# Substitutions in a minibinder against a RuvC-like resolvase

The starting design was a 68-residue minibinder that laid its second and third helices against a largely helical patch of a RuvC-like resolvase. All structures and effects on binding described here were computational predictions, not measurements.

Target sequence: MVRVIGIDSSLTGTGLVRVDWKDTGWTAKTHLTTTKPKDGSHAYTSYRIKTIMAPIVAELEMLPSLIVLEAPALAKVGGHNHDRSWLWGKIFDACMDRRIPIITPTPNQRAQYATGAGNAGKDVVLAASIRRWPQVDIVDNNIADAMVLAAIGCRVLGHPIDSVTSDHYISKSGKSKGNWIERMAA

Starting binder sequence: MTKERKKMLEEAEELVEQIDDPELSSSARYLALRMKNPNISDKRFAQAFRVIKAVYESYKKEEKKKKS

Here is the predicted structure of the unmutated complex.
Amino acid sequence: MVRVIGIDSSLTGTGLVRVDWKDTGWTAKTHLTTTKPKDGSHAYTSYRIKTIMAPIVAELEMLPSLIVLEAPALAKVGGHNHDRSWLWGKIFDACMDRRIPIITPTPNQRAQYATGAGNAGKDVVLAASIRRWPQVDIVDNNIADAMVLAAIGCRVLGHPIDSVTSDHYISKSGKSKGNWIERMAA
Amino acid sequence: MTKERKKMLEEAEELVEQIDDPELSSSARYLALRMKNPNISDKRFAQAFRVIKAVYESYKKEEKKKKS
């Protein structure tokens, strides 16, 4: 059995999708963890991160085949970027500590895989995801992003859960960019 | 289907018909099909309606870029 976990991490809404691949098909389960800000303190932020990490660690303890964690977007410094990086680092290190394989597609690669356009917005990705995986209860954008990440991981392992066949979903235009799925699989 | 849902579906279908991009049209048409499902919950009906509008707005933005 092959198990892939897609993770779209954020303080307010972390999407987690587990895909289990068996001989004749696959199944998916979703988990959305939400937390709310309170007072901006580091202690409360730590509590929020621990709340988010609990279901992730539970999945890691089952030793999945691959974790697919979206790489941080290059964003302007400010806002809550420190807290987002803190959470991202906790997830990444939890995988490394357990020697679980991990890949980190960019937001553009995730959007491109879902829609063919790397600059597609959240609702476009959500719409495409609902159409592509109607058997999965894709409740919001967080689960949609995590679902796309899990699907990328399944394809990297040679067990695709969709029929993406066109290069514009998995490579940038121009010959110098190549197929980024094949590079992740190497 | 209620009068409110019929009005929302008619509005959604008018937007979907204006989308000429194959990928966006496929996604929007699927969402409109979900709105027609008699067993759809109010929550998922509203989600489909909202997402169709967002897809349409994304289409209009890309149309303007092509013309400029």
């Amino acid at each position: 059995m092959v198990r892939v976990i897609g993770i779209d991490s954020s303080l307010t809404g972390t999407g987690l999708v587990r895909v289990d691949w068996k001989d004749t098909g696959w199944t998916a389960k979703t988990h959305l963890t939400t937390t709310k800000p309170k007072d901006g303190s580091h202690a409360y932020t730590s509590y929020r991160i621990k709340t988010i990490m609990a279901p992730i660690v539970a999945e890691l303890e089952m030793l999945p085949s691959l974790i697919v964690l979206e790489a941080p977007a290059l964003a302007k410094v400010g806002g809550h970027n420190h807290d987002r990086s803190w959470l991202w680092g906790k997830i990444f290190d939890a995988c490394m500590d357990r020697r679980i394989p991990i890949i980190t597609p960019t937001p553009n690669q995730r959007a491109q895989y879902a829609t063919g356009a790397g600059n597609a917005g959240k609702d476009v990705v959500l719409a495409a995801s609902i159409r592509r995986w109607p058997q999965v209860d894709i409740v919001d954008n967080n689960i949609a992003d995590a679902m796309v990440l899990a699907a990328i991981g399944c394809r990297v392992l040679g067990h695709p859960i969709d029929s993406v066949t066109s290069d514009h979903y998995i490579s940038k235009s121009g010959k110098s960019k190549g197929n980024w799925i094949e590079r992740m699989a190497a | 289907m209620t009068k409110e849902r019929k009005k929302m579906l008619e509005e959604a279908e008018e937007l979907v018909e204006q989308i000429d991009d194959p990928e966006l049209s496929s996604s929007a048409r699927y969402l409109a099909l979900r709105m027609k499902n008699p067993n759809i919950s109010d929550k998922r009906f509203a989600q489909a309606f909202r997402v169709i509008k967002a897809v349409y707005e994304s289409y209009k933005k890309e149309e303007k870029k092509k013309k400029s």

On binder helix 2, S27, Y30, L31 and R34 covered the surface around target A127 and I130, while L24 rested on target V124. Target R131 formed a salt bridge with binder E23, hydrogen-bonded to S27, and lay against S26 and Y30.

On helix 3, V51 sat on target L126 and A127, and A54 on target D123. Binder R44 and R50 formed salt bridges with target D137 and D123, respectively, and Q47 hydrogen-bonded to the backbone of target V139. This design was the first running best.

## E23D, Y30M and V55I

The predicted verdict on this mutant was strongly detrimental. Binder E23 had engaged target T115, R131 and Y169, Y30 had covered I130 and R131, and V55 had grazed D123 and A127. The mutant could not be placed reliably on the target. A shorter acid may have fallen short of R131, or the aromatic ring may have been missed, but the effects could not be separated.

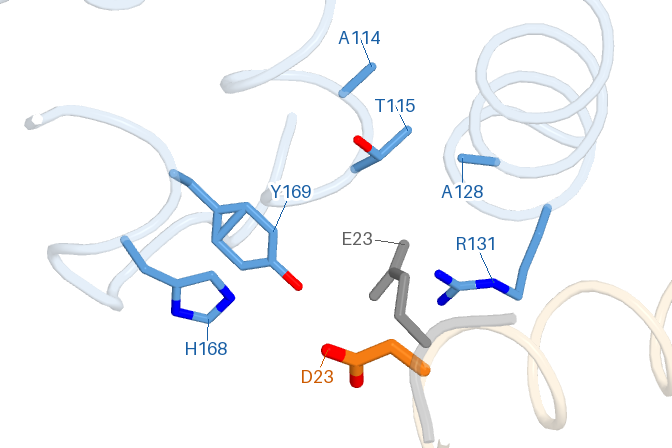
E23D overlaid on the earlier pose near target T115, R131 and Y169, with the old side chain gray, the new one orange and target residues blue. Throughout, dashed lines are the polar contacts of just the one model drawn; some don't hold up in repeat predictions, and the text doesn't count them.

## L31I

Predicted affinity with L31I showed a steep decline from the running best. The leucine on helix 2 had nestled against target A127 and I130, and no dependable binding mode emerged with isoleucine. Both residues are similarly hydrophobic, so shape probably mattered: isoleucine branches closer to the backbone.

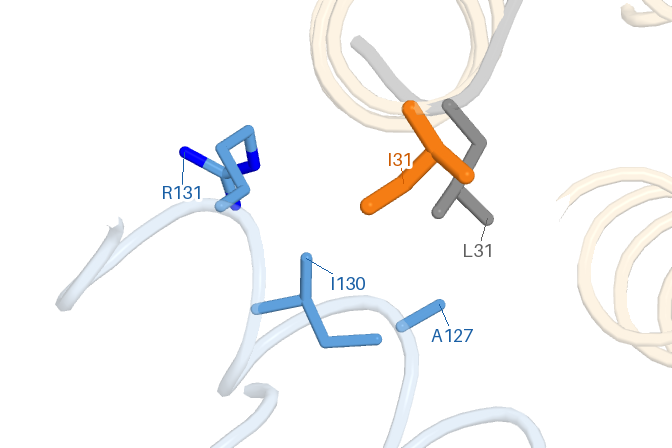
L31I overlaid on the earlier pose, beside target A127, I130 and R131.

## S26A

For the S26A mutant, predicted affinity rose relative to the running best. Both side chains lay against target R131, so the contacts did not explain the gain. Alanine favors helices more than serine does and may have steadied helix 2. S26A was carried forward.

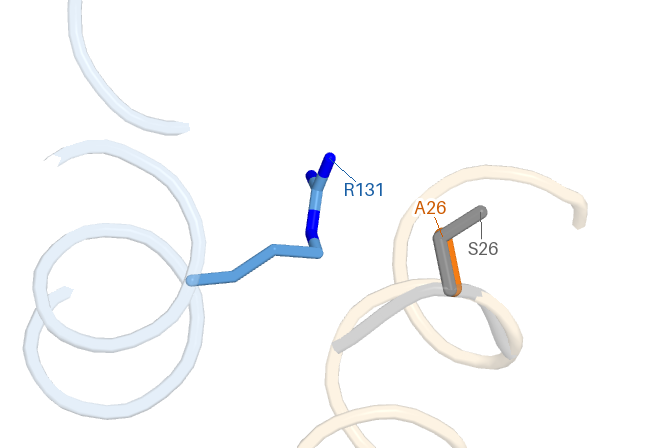
S26A beside target R131.

## V55I

With V55I, computed affinity held. Valine had only brushed target D123, V124 and A127, whereas the larger isoleucine settled against A127. Meanwhile, binder V51 traded contact with target L126 for D123, suggesting that packing was merely redistributed. The substitution was not kept.

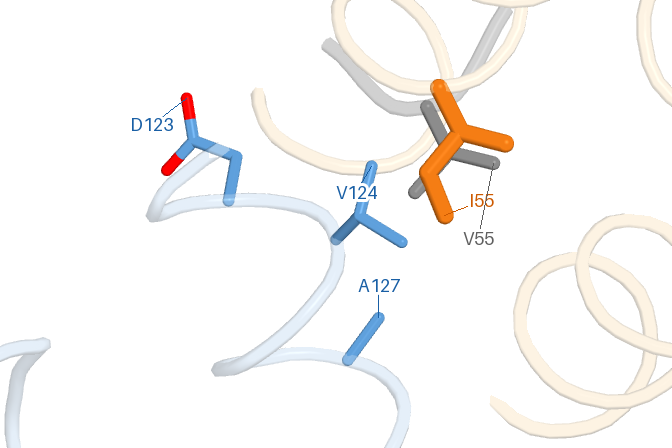
V55I near target D123, V124 and A127.

## E23R

The complex bearing E23R was predicted to be much looser than with the running best. Glutamate had touched target T115, paired with R131 and hydrogen-bonded to Y169. Arginine instead bonded to the backbone of target G116, and binder S27 lost its hydrogen bond to R131. A positive charge beside R131 probably disrupted this polar network.

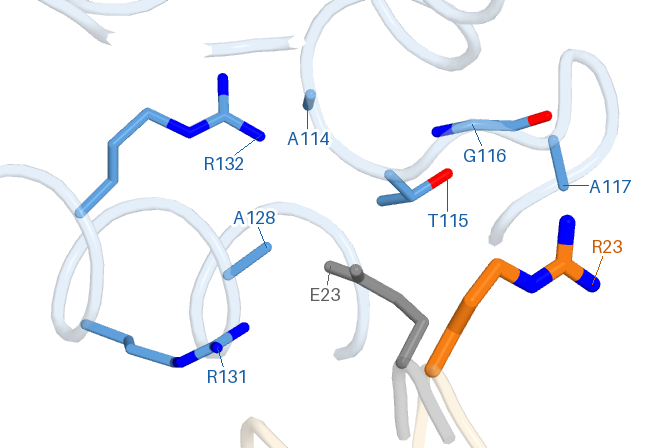
E23R near target T115, G116 and R131.

## Y30F, S58F and E62Q

The computed verdict on these substitutions was beneficial, and all were carried forward. Binder F30 kept the tyrosine's contacts with target I130 and R131 and reached P134. On helix 3, S58 had scarcely met target V124, but F58 spread across it and loop residues A117, N119 and A120. Position 62 only skimmed target N119 before and after.

Elsewhere, binder Q47 and V51 gained packing with target L126 and D123, respectively, while E23 and L24 eased away from T115 and V124. Burial of the F58 ring was a plausible source of the gain, though no mutant isolated it.

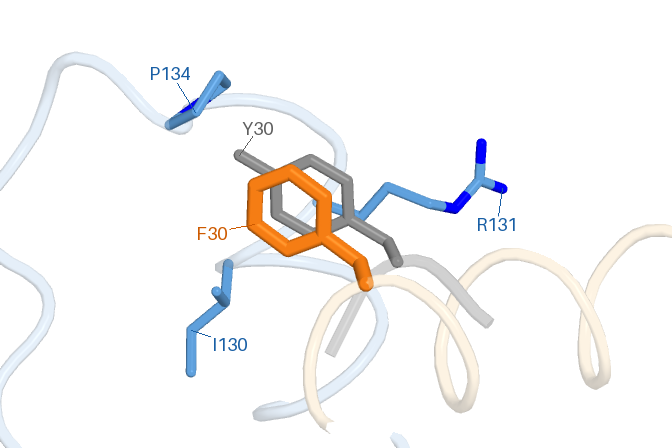
Y30F beside target I130, R131 and P134.

## L31F, R44H and V51A

Modelled affinity for this combination declined sharply from the running best. Binder L31 and V51 had covered the hydrophobic patch of target L126, A127 and I130, and R44 had paired with D137. The mutant found no convincing position. Crowding at 31, a cavity at 51 or a lost charge at 44 could each have contributed.

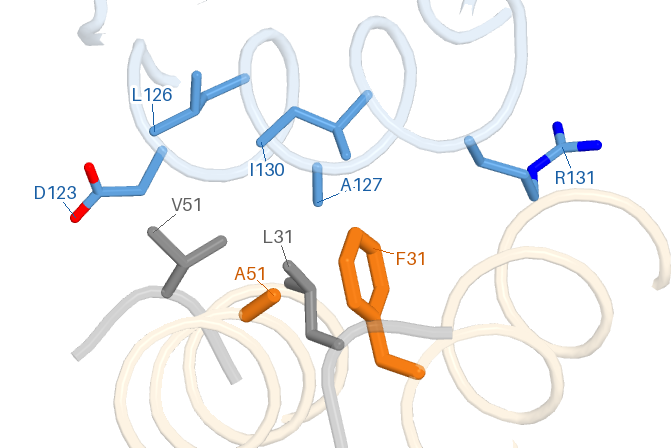
L31F and V51A near target D123, L126, A127 and I130.

## A54V

For the A54V mutant, predicted affinity fell below that of the running best. Valine still touched target D123, but binder Q47 and V51 both lost their packing against target L126, although E23 regained T115. The branched side chain may have nudged helix 3 out of its seat.

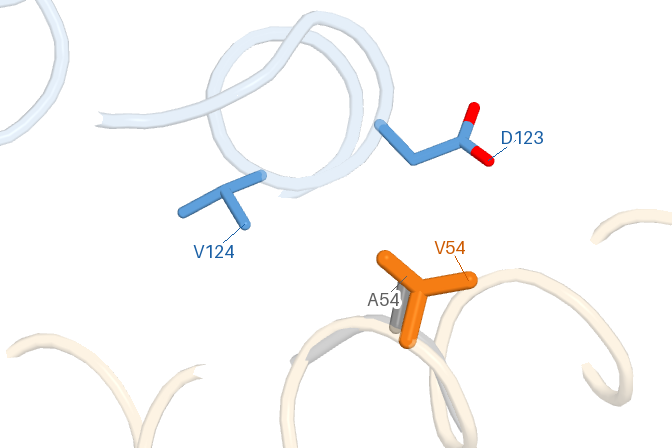
A54V beside target D123 and V124.

## F30L, Q47L and F58N

As a result of these substitutions, expected affinity decreased greatly. Binder F30 had covered target I130, R131 and P134, Q47 had bonded to the V139 backbone, and F58 had rested on V124 and the nearby loop. No trustworthy arrangement was found for the mutant. It gave up aromatic surface and a hydrogen-bonding amide at 47 together, so no single loss could be blamed.

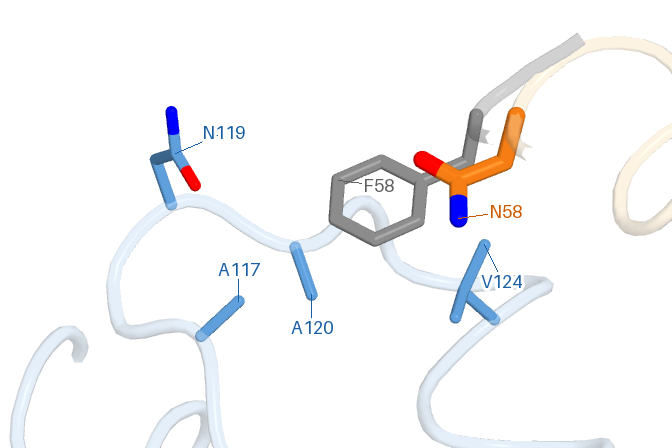
F58N near target A117, N119, A120 and V124.

## A54S

The complex bearing A54S was predicted to be tighter than with the running best. Serine preserved alanine's packing against target D123 and added a hydrogen bond to it. A small hydroxyl-bearing side chain apparently suited this acidic neighbor better than valine's nonpolar bulk. A54S was carried forward.

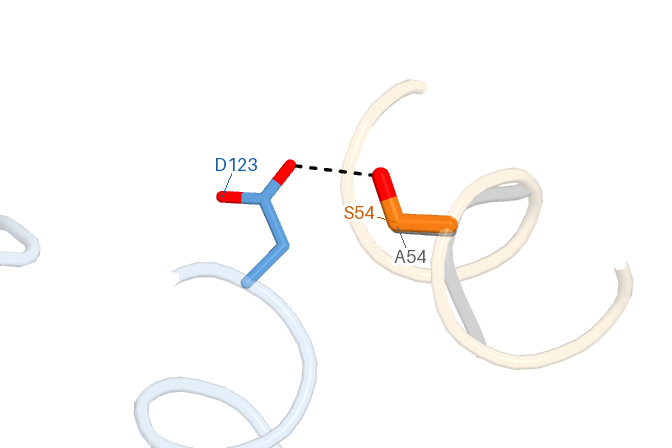
A54S beside target D123.

## E23F, S54R and Q62E

This mutant was judged strongly detrimental to predicted binding. Binder E23 by then only grazed target T115, R131 and H168, while F23 pressed against T115 and A128. R54 replaced serine's hydrogen bond to target D123 with a salt bridge. Q62 had come to hydrogen-bond to target N119, as did E62.

However, binder S27 lost its bond to target R131, and Q47 and V51 lost their packing with L126. The larger residues may have made their new contacts at the expense of the central fit.

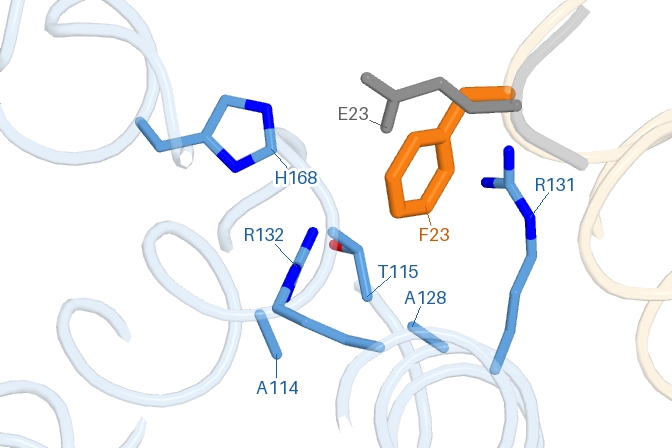
E23F near target T115, A128, R131 and H168.

## Q62E

Predicted affinity with Q62E alone showed no real departure from the running best. Amide and acid both hydrogen-bonded to target N119, and binder V55 gained contact with target V124. This tolerance pointed to E23F, S54R or both as the cause of the preceding decline. Q62 stayed.

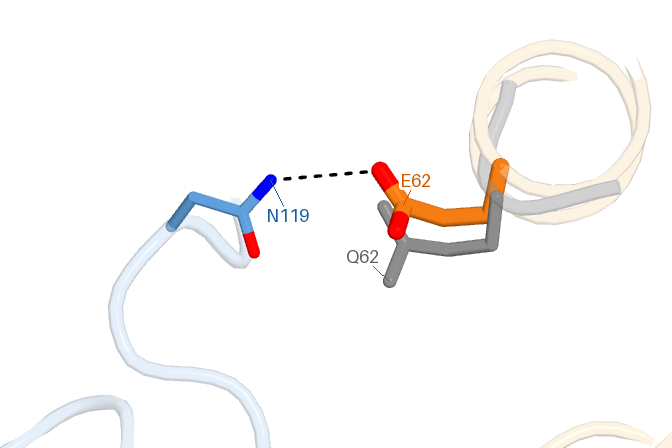
Q62E beside target N119.

## L24F, S27N and R50K

For this mutant, computed affinity stayed about level with the running best. Like the leucine, binder F24 made only glancing contact around target V124. N27 preserved serine's contact with target A127 and bond to R131 while adding A128, and K50 kept the salt bridge to D123.

Binder Q47 and V51 lost their packing against target L126, so that loss did not always signal a decline. None of these substitutions was kept.

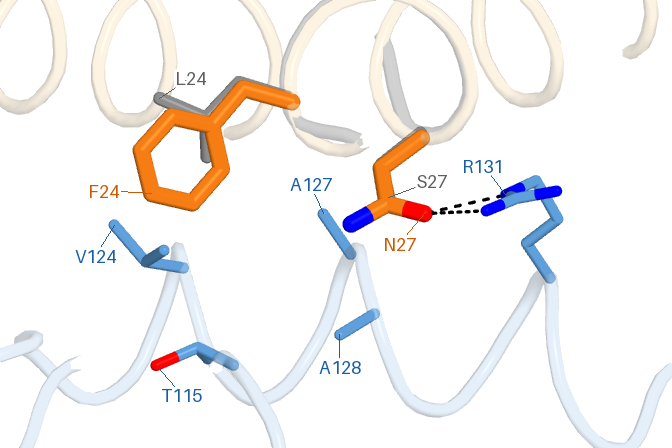
S27N and L24F near target T115, V124, A127, A128 and R131.

## L24I

As a result of L24I, predicted affinity decreased. Leucine had lightly touched target V124, whereas isoleucine made no lasting contact, and binder F58 lost its packing against target N119. Since phenylalanine had been tolerated at 24 in combination, branching near the backbone seemed a likelier problem than size.

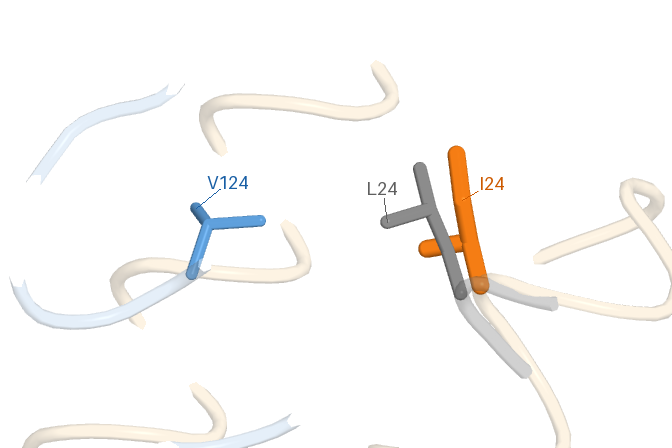
L24I near target V124.

## K67N

The complex bearing K67N was predicted to be about as tight as with the running best. Neither residue made persistent contact with the target from the end of helix 3, which probably explained the indifference. K67 stayed.

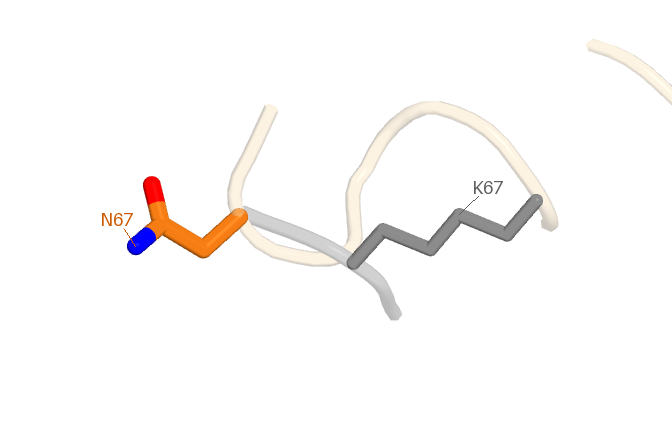
K67N with the old binder overlaid on the new pose and no target residue close enough to draw.

## R34I, R44E and F58K

The predicted verdict on this combination was strongly detrimental. Binder R34 had only skirted target I130 and P134, but R44 had engaged D137 and V139, and F58 had covered V124 and the adjoining loop. The mutant's placement was too uncertain to interpret. Repulsion between E44 and target D137, or a charged lysine on the largely nonpolar F58 site, were plausible causes that were not tested separately.

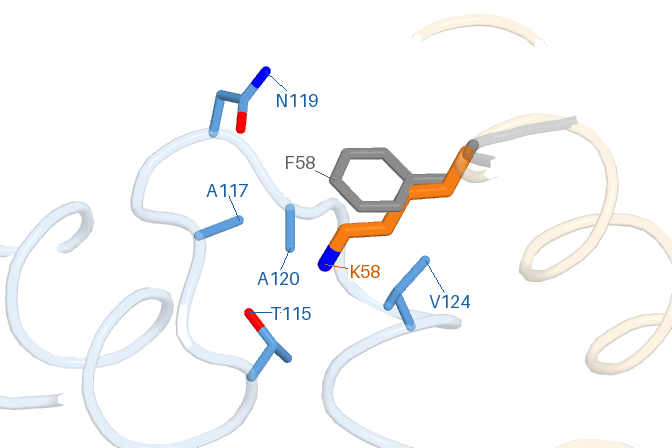
F58K overlaid on the earlier pose, near target A117, N119, A120 and V124.

## The final design

The overall best carried S26A, Y30F, A54S, S58F and E62Q. It was predicted to bind far better than the starting design, with a confidently modelled interface.

Final binder sequence: MTKERKKMLEEAEELVEQIDDPELSASARFLALRMKNPNISDKRFAQAFRVIKSVYEFYKKQEKKKKS

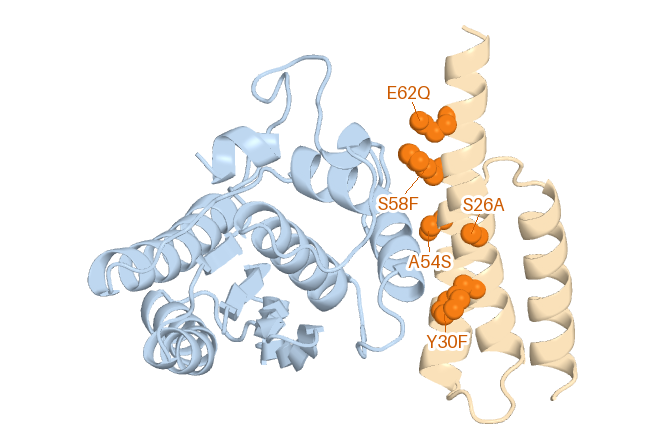
The final complex, with the target pale blue, the binder pale orange and the side chains that differ from the start as orange spheres.

## What the target wanted from a binder

The predictions favored a hydrophobic center, with binder L31 and V51 over target L126, A127 and I130. Aromatic rings flanked it, F30 against target I130 and R131 and F58 against V124 and the neighboring loop, although these were only ever changed in combinations.

Around that center, the favored designs had alanine at 26, a hydrogen-bonding residue at 27 for target R131, and a small hydrogen-bond donor at 54 for target D123. They retained Q47 for the target V139 backbone and positive charges at 44 and 50 opposite target D137 and D123. Position 62 accepted an amide or an acid, and 67 tolerated asparagine.

The predictions disfavored isoleucine at 24 or 31, valine at 54, and arginine at 23. Combinations that removed the ring at 30 or 58, or the arginine at 44, also fared badly, as did adding bulk at 23 and 54 together.